Antibody design against a copper-binding protein

This site on a copper-binding protein posed a problem of mixed chemistry. It was built mostly from β-strands, with hydrophobic side chains interspersed among polar and charged ones, so an antibody Fv had to cover greasy surface while accommodating groups that needed water or a partner. All structures and effects on binding described here came from a structure prediction model, not from laboratory measurement.

Target sequence: MINTIQAHVIGASRYSMDNGVKGAKVTIMQPSAQDNENQLGNQVSTMSAPYEILDQLHAFAPHMPCPLELDIEFRASGGKATMHVLAARKPSATGGQQQPASNGDKK

Starting design: VH: QVQLVQSGAEVKKTGSSVKVSCKASGYFSDILVFHWVRQAPGQALEWMGHFFIFFNQPKYNDKFKGRVTLTVDRSMSTAYMELSSLRSEDTAMYYCKTYLLNRDYWGQGTMVTVSS VL: DIVMTQSPDSLAVSLGERATINCKSSQSLYYPKKKKNLLTWYQQKPGQPPKLLIYWASTRASGVPDRFSGSGSGTDFTLTISSLQAEDVAVYYCQNDLNNTVTFGQGTKVEIK

Structure prediction before any mutation:
């Protein structure tokens, strides 16, 4: 299942190993959960992505950290579910929302 | 494996609200996305919205025009769906579901009956 | 929003014969990054929650018998039951999952003739 979400992207990096293994990482930030007394401010998370994700992110680099619309997929890794960024794009009509949806999440 | 157990059937009057709970067991983590789907008697399935726990992000079907509120209580491993300003056409079976690693997990359903 | 239209509304098929259910979407469900169509099929038996049959238009979910198959692309999709069995009496729903805006078809009731 692919989920489309909005997140503040801080940056991304990619790697290419001598054995031909390639990939990327996309780093986001989000406010600490209010019900978590052991966190303050913003939390940083890193998600895996294909090597080519930087081609989609290049246009946004001068504006980072910025809100982007991300397509997220879950993948099994070492028996655990992990998040993988498939695509990134400019947010549609309005910024990311953590409130009841209206027509503001235009696709 | 995830097991979803929903709260019991409800009988409500028009204009009131209902809050259905969906308790997860066997597995609960921030990467879960809880969907809410309802079905009026003899009718098609209708998606109401979802809540992506990691991003603390609800998304709603615009049909409900802000009448639906989705929340999660992490300490209780429980998702909630609240539907306000109830109408007779809101009489339906309400399901919670989640999807994890190519498997689909559904609650048993909660019947909500709305009468005047 | 994407409108999902199923045909027929109901279908009566003799045991062991082929049942064919069509689903049409108002927009393409193709997702280029996966090279897949984001179309899901559910089976719902009376008094039960829906059960996942097919995802990505043609991939059978775990534990689903080989007699169930999905095909199609873009806006036109088909669920086929190659040899109907008594336990396959149910309502079948197609669902889009494109851009995380979920809509269902109206359902197709399959009965034994």
């Amino acid at each position: 299942m692919i989920n489309t979400i909005q997140a503040h992207v801080i940056g991304a990096s990619r790697y290419s190993m001598d054995n031909g293994v390639k990939g990327a990482k996309v780093t986001i930030m989000q406010p600490s959960a209010q019900d978590n007394e052991n966190q303050l401010g913003n939390q940083v998370s890193t998600m895996s992505a294909p090597y080519e994700i930087l081609d989609q992110l290049h246009a946004f680099a001068p504006h980072m950290p910025c809100p982007l619309e991300l397509d997220i997929e879950f993948r099994a890794s070492g028996g655990k579910a992990t998040m993988h960024v498939l695509a990134a794009r400019k947010p549609s009509a309005t910024g990311g929302q953590q409130q009841p949806a209206s027509n503001g999440d235009k696709k | 494996q995830v097991q979803l157990v929903q709260s019991g059937a409800e009988v409500k009057k028009t204009g009131s609200s209902v809050k259905v709970s969906c308790k997860a067991s066997g597995y609960f983590s921030d990467i879960l996305v809880f969907h809410w789907v309802r079905q009026a008697p003899g009718q098609a399935l209708e998606w109401m919205g979802h809540f992506f726990i990691f991003f603390n992000q609800p998304k709603y079907n615009d049909k409900f025009k802000g009448r639906v509120t989705l929340t999660v209580d992490r300490s209780m491993s429980t998702a909630y769906m609240e539907l306000s300003s109830l109408r007779s056409e809101d009489t339906a079976m309400y399901y919670c579901k989640t999807y994890l690693l190519n498997r689909d997990y559904w609650g048993q359903g909660t019947m909500v009956t709305v009468s005047s | 929003d994407i409108v999902m239209t199923q045909s027929p509304d109901s279908l009566a098929v003799s045991l062991g014969e082929r049942a064919t259910i069509n689903c049409k979407s108002s927009q393409s469900l193709y997702y280029p990054k996966k090279k897949k169509n984001l179309l899901t099929w559910y089976q719902q038996k009376p008094g039960q929650p829906p059960k996942l049959l097919i995802y990505w238009a043609s991939t059978r979910a775990s534990g689903v018998p080989d007699r169930f198959s999905g095909s199609g692309s873009g806006t036109d999709f088909t669920l086929t039951i190659s040899s109907l069995q008594a336990e396959d009496v149910a309502v079948y729903y197609c669902q889009n999952d494109l851009n995380n805006t979920v809509t269902f078809g109206q359902g197709t009731k399959v009965e034994i003739k």

Numbering ran sequentially along each chain and followed no antibody scheme. At the start, heavy-chain CDR-H2 lay against target I5, I28, F74 and M83, while light-chain CDR-L1 met target I2, D71, E73 and L86.

1. Taken together, heavy-chain Q57→H, heavy-chain L101→W and light-chain K34→R were a predicted loss for binding. In CDR-H2, Q57 had packed against target I5 and Q98 and hydrogen-bonded to the backbone of target Q6, whereas histidine made no lasting contact. The tryptophan in CDR-H3 reached only the same target alanines as leucine, A76 and A81. The arginine in CDR-L1 kept the salt bridge to target E73 and stayed near the like charge of target R75. The lost hydrogen bond was the likeliest cause, though it was not tested separately.

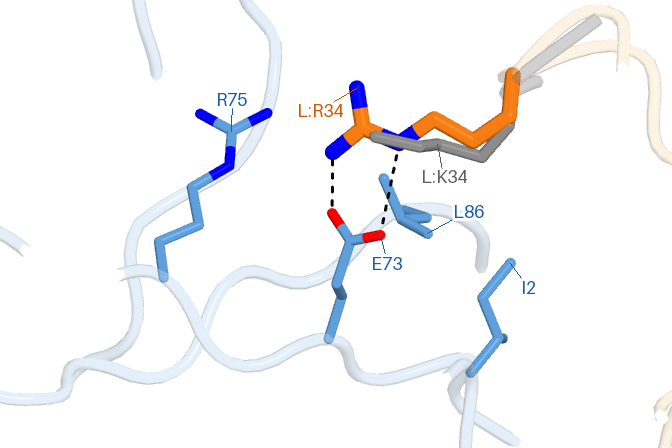
Light-chain K34→R beside target I2, E73, R75 and L86, with the old side chain in gray, the new one in orange and target residues in blue. These views use one predicted model apiece and draw its polar contacts as dashes; the text follows the consensus of the predictions, so the two can differ.

2. Once heavy-chain F55→Y and light-chain T101→Q were made, recognition of the target was predicted to deteriorate. F55, in CDR-H2, had rested on the hydrophobic cluster of target I5, I28 and M83. Tyrosine left I28 and M83 for target Q6 and A7, hydrogen-bonding to the Q6 backbone, and the binding pose moved. Light-chain position 101 in CDR-L3 had no steady contact either way, which suggested that the new polar bond was a poor trade for hydrophobic packing.

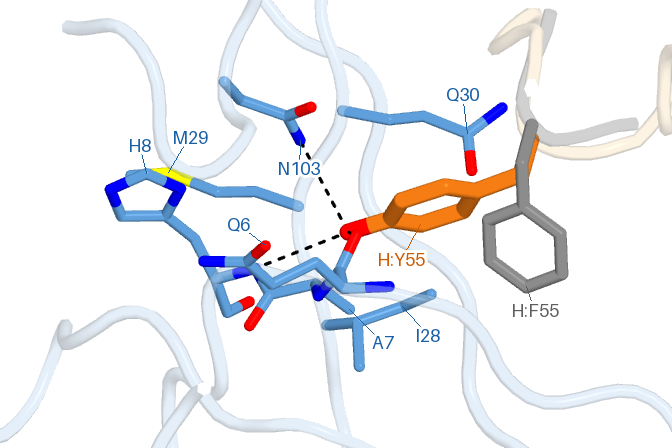
Heavy-chain F55→Y with nearby target residues including Q6, A7, I28 and Q30.

3. Binding was assessed for the heavy-chain P58→T variant; it was predicted to bind more strongly than the starting design. Both residues packed against target Q99. Elsewhere, heavy-chain L101 gained contact with target R75, and heavy-chain F54 lost target S45. These contacts did not clearly explain the gain, although removing proline's rigid ring may have let CDR-H2 settle better. The replacement was carried forward.

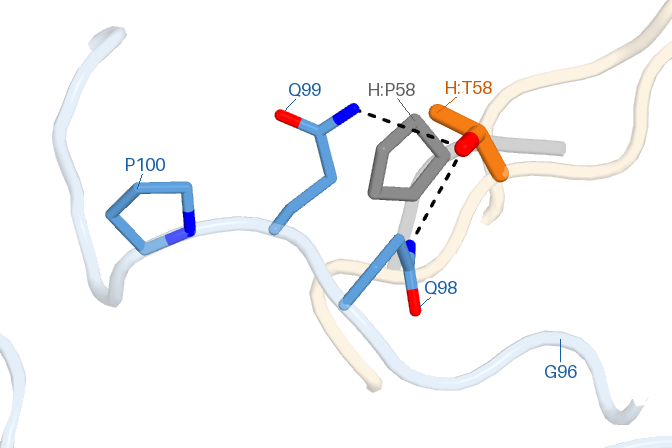
Heavy-chain P58→T beside target G96, Q98, Q99 and P100.

4. Heavy-chain I31→V with heavy-chain Y99→M appeared to have little effect on predicted binding. The shorter valine in CDR-H1 kept target F74 but no longer reached target A81. In CDR-H3, methionine packed against target M1 as tyrosine had, suggesting that this contact did not require a ring. Neither replacement was kept.

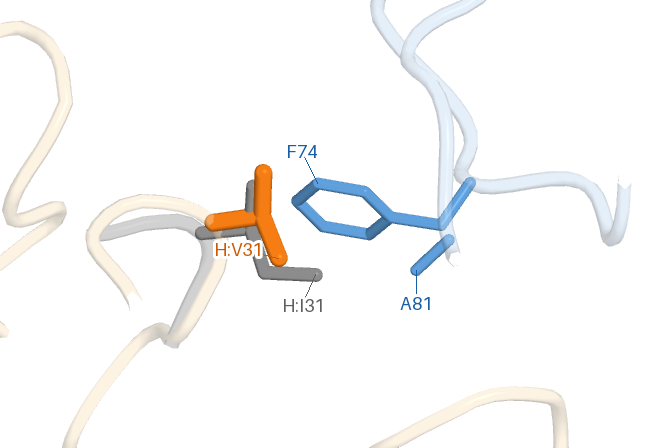
Heavy-chain I31→V beside target F74 and A81.

5. With heavy-chain F55→S in place, predicted binding fell. The small, polar serine retained target I5 but lost I28 and M83. The pose shifted and heavy-chain F54 moved onto target I5, I28 and S45, while heavy-chain V33 lost target F74 and heavy-chain F52 lost target M83. As the only replacement, it showed that F55 mattered, probably because its ring filled the hydrophobic cluster and held neighboring contacts in position.

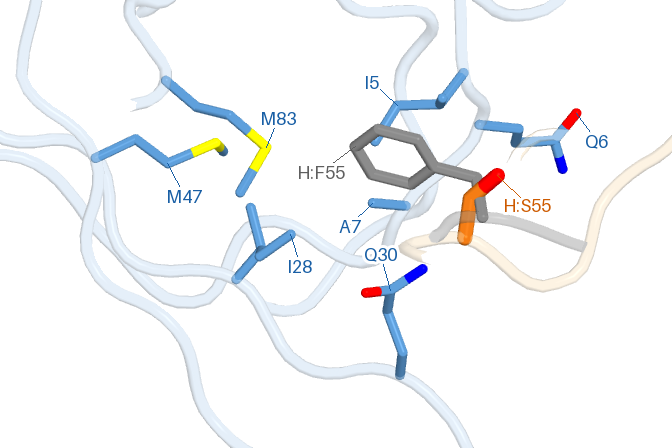
Heavy-chain F55→S among target residues including I5, I28 and M83.

6. Combining heavy-chain Y99→M, light-chain Y31→R and light-chain W56→L was a large loss for predicted binding. The model found no reliable placement for the antibody, so new contacts could not be read. Light-chain Y31 in CDR-L1 had packed against target I2 and D71 and hydrogen-bonded to D71, while W56 in CDR-L2 had only grazed target M1. Since the methionine had been tolerated in variant 4, suspicion fell on the light-chain replacements, especially the loss of tyrosine's ring and hydroxyl.

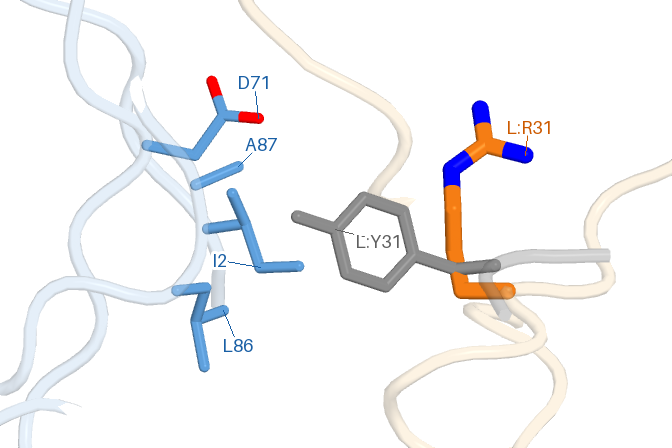
Light-chain Y31→R with target I2, D71, L86 and A87.

7. When heavy-chain F52→L was made, recognition of the target was expected to continue much as before. The CDR-H2 phenylalanine had touched target N3, I5, F74 and M83, and leucine kept only N3. Heavy-chain F54 meanwhile exchanged packing on target Q30 for S45. The ring at position 52 apparently contributed less than its reach suggested. The best design so far was unchanged.

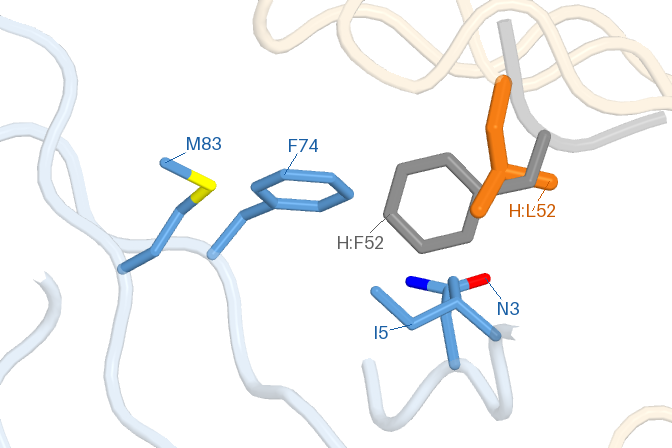
Heavy-chain F52→L beside target N3, I5, F74 and M83.

8. The light-chain L38→F variant was predicted to bind about as strongly as the best design so far. The larger CDR-L1 side chain kept target I2 and added target M1. Heavy-chain H35, F54 and L100 also picked up target M1, S45 and A81, respectively. Extra contact brought no evident benefit, perhaps because the end of the target chain offered little firm surface, and the replacement was dropped.

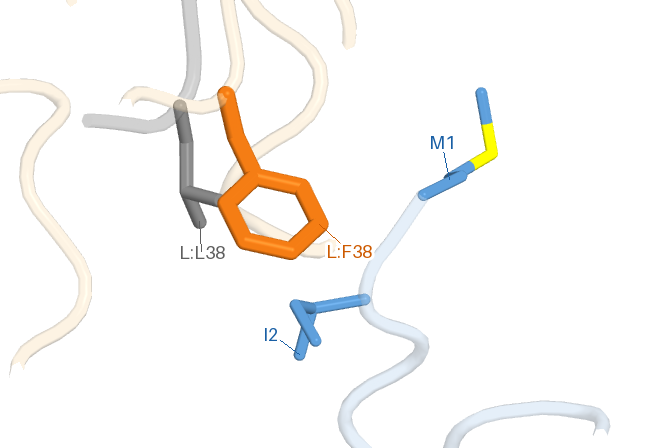
Light-chain L38→F beside target M1 and I2.

9. Heavy-chain F55→M with light-chain N100→D appeared to impair predicted binding. Methionine kept target I5 and I28, added A7 and Q30, and made a backbone hydrogen bond to target Q98, but it lost M83. In CDR-L3, asparagine had brushed target I2, N3 and T4, and aspartate brushed only T4. Heavy-chain F52 also lost target N3. A flexible chain may have filled the cluster less well than a flat ring, although the added negative charge could have contributed.

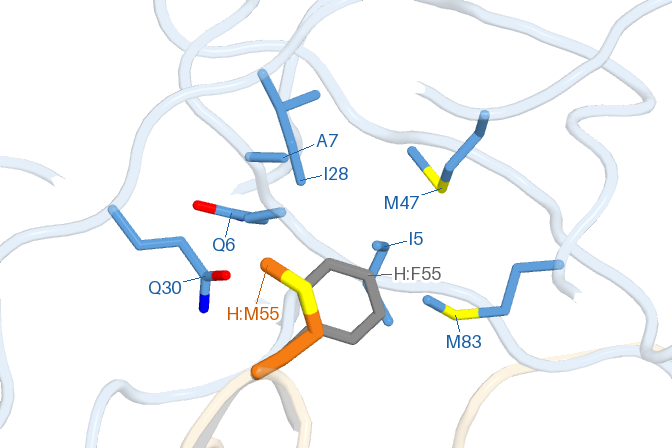
Heavy-chain F55→M among target residues including I5, A7, I28, Q30 and M83.

10. With heavy-chain F55→P and light-chain Y31→L in place, predicted binding fell sharply, and no trustworthy pose emerged. Proline removed the ring that had covered target I5, I28 and M83 and would have constrained the loop backbone. Leucine could not supply tyrosine's hydrogen bond to target D71. Each chain had plausibly lost an anchor, but their shares could not be separated.

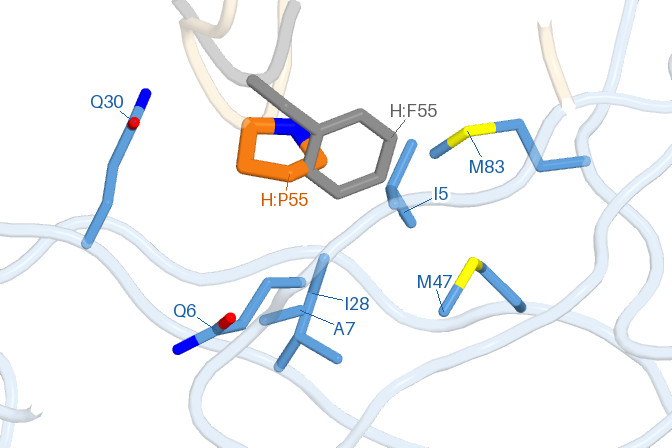
Heavy-chain F55→P with target residues including I5, I28 and M83.

11. The pairing of heavy-chain I31→K and heavy-chain F52→I was a predicted gain for binding. Lysine kept target F74 and A81 and extended to M83, presumably through its long hydrocarbon stem, with no salt bridge seen. Isoleucine retained only target N3, as leucine had in variant 7, and heavy-chain F54 regained target S45. Lysine may have covered surface vacated by the ring, but neither replacement was tested alone. Both were carried forward.

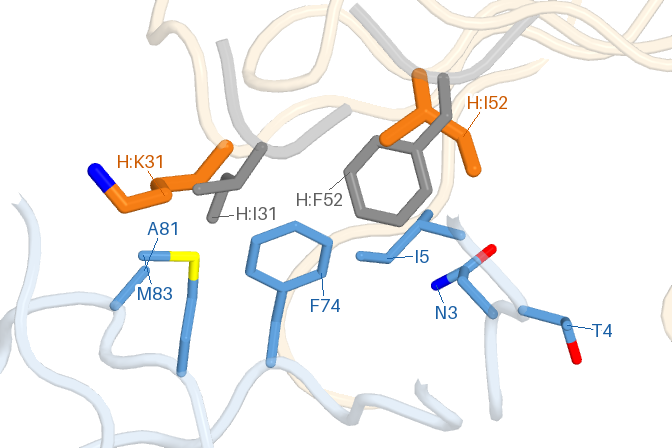
Heavy-chain F52→I and I31→K among target N3, T4, I5, F74, A81 and M83.

12. Once heavy-chain F54→H, heavy-chain F55→W and light-chain N100→W were made, recognition of the target was predicted to deteriorate greatly. Histidine kept target M83 but lost F54's packing on target S45 and its backbone hydrogen bond to target Q30. At heavy-chain position 55, tryptophan gave up target I72 and spread to Q30 and M47. The light-chain tryptophan reached target E69 but lost the hydrogen bond that asparagine by then made to the target T4 backbone. The pose shifted, suggesting that the added bulk had displaced specific interactions.

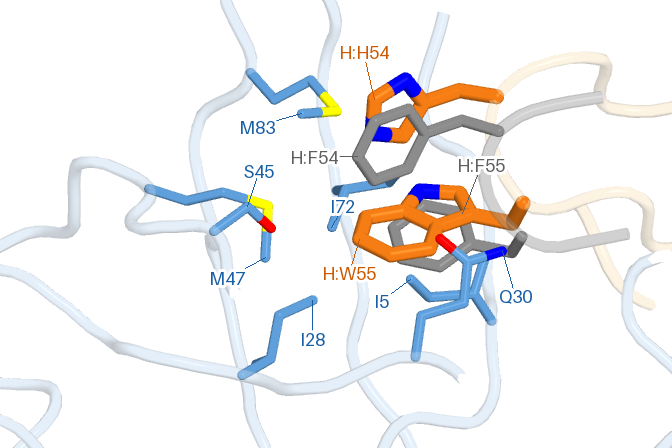
Heavy-chain F55→W and F54→H among target residues including I5, I28, Q30, S45, M47 and M83.

13. Binding was assessed for the light-chain Q27→G variant; its predicted strength roughly matched the best design so far. Neither residue at this CDR-L1 position held a steady contact with the target, consistent with the level result, although the pose did move. The replacement was not kept.

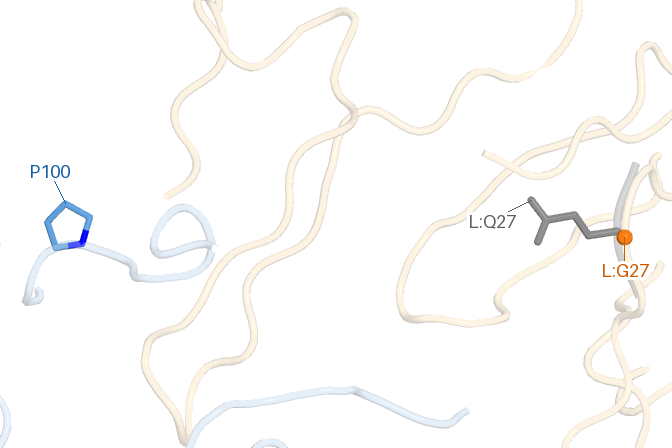
Light-chain Q27→G with target P100.

14. Heavy-chain K31→I, Q57→E and L101→K together appeared to impair predicted binding severely. The restored isoleucine reached only target A81, losing F74 and M83. Glutamate, which lacks glutamine's side-chain hydrogen-bond donor, lost the bond to the target Q6 backbone and made only glancing contacts. Lysine at position 101 kept target A76 but lost A81 and R75, whose positive charge may have repelled it. The pose shifted, and any of these changes could have contributed.

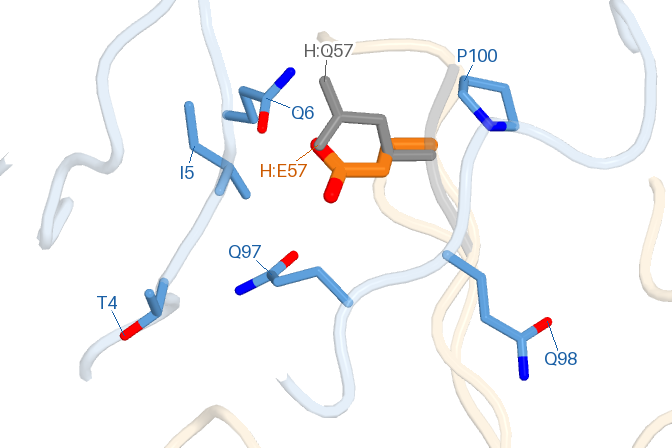
Heavy-chain Q57→E among target residues including I5, Q6 and P100.

15. With heavy-chain I53→V, heavy-chain L100→F and light-chain K33→Y in place, predicted binding rose. In CDR-L1, tyrosine packed against target Q56, L86 and A87, which lysine had only skimmed. In CDR-H3, phenylalanine likewise firmed up a marginal contact with target A81. Position 53 in CDR-H2 had no steady contact before or after. Heavy-chain I52 gained target F74 and light-chain K34 gained target I2, while heavy-chain L101 lost target R75. The rings probably filled loosely occupied space, though neither was isolated. All three replacements were kept.

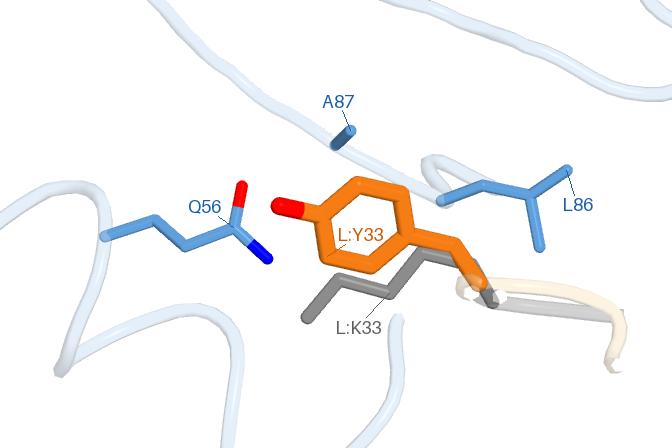
Light-chain K33→Y beside target Q56, L86 and A87.

Variant 15 was the best design overall, carrying heavy-chain I31→K, F52→I, I53→V, P58→T and L100→F, plus light-chain K33→Y. It was predicted to bind far better than the start, with a confidently modelled interface.

Final design: VH: QVQLVQSGAEVKKTGSSVKVSCKASGYFSDKLVFHWVRQAPGQALEWMGHFIVFFNQTKYNDKFKGRVTLTVDRSMSTAYMELSSLRSEDTAMYYCKTYFLNRDYWGQGTMVTVSS VL: DIVMTQSPDSLAVSLGERATINCKSSQSLYYPYKKKNLLTWYQQKPGQPPKLLIYWASTRASGVPDRFSGSGSGTDFTLTISSLQAEDVAVYYCQNDLNNTVTFGQGTKVEIK

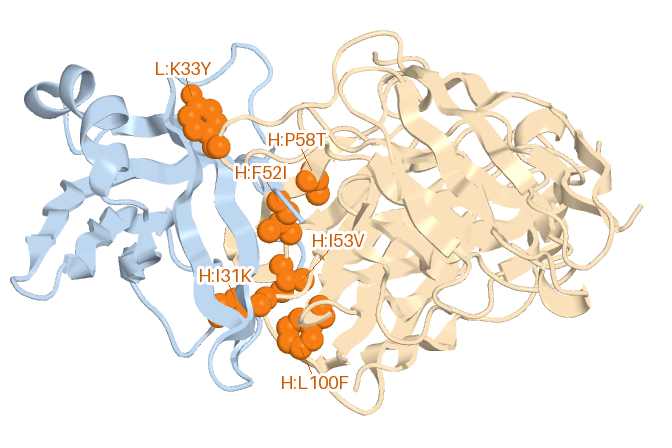
The final complex, with the target in pale blue, the binder in pale orange and side chains that differ from the start as orange spheres.

For this target, the predictions favored phenylalanine at heavy-chain position 55, against target I5, I28, I72 and M83. Every variant that replaced it fared worse, though only serine was tested alone. They also favored keeping heavy-chain F54 at target Q30, S45 and M83, heavy-chain Q57 and light-chain N100 as hydrogen-bond partners for the target backbone, and light-chain Y31 at target I2 and D71, all on evidence from combined replacements. Light-chain K34 supplied a positive partner for target E73, and heavy-chain L101 a nonpolar one for target A76 and A81.

Predicted gains came with threonine at heavy-chain position 58, a long side chain at heavy-chain 31 paired with an aliphatic one at 52, and aromatic rings at heavy-chain 100 and light-chain 33, where contact had been loose. The predictions argued against resizing or adding polarity at heavy-chain 55, giving up the established hydrogen bonds, or treating more contact as a benefit in itself.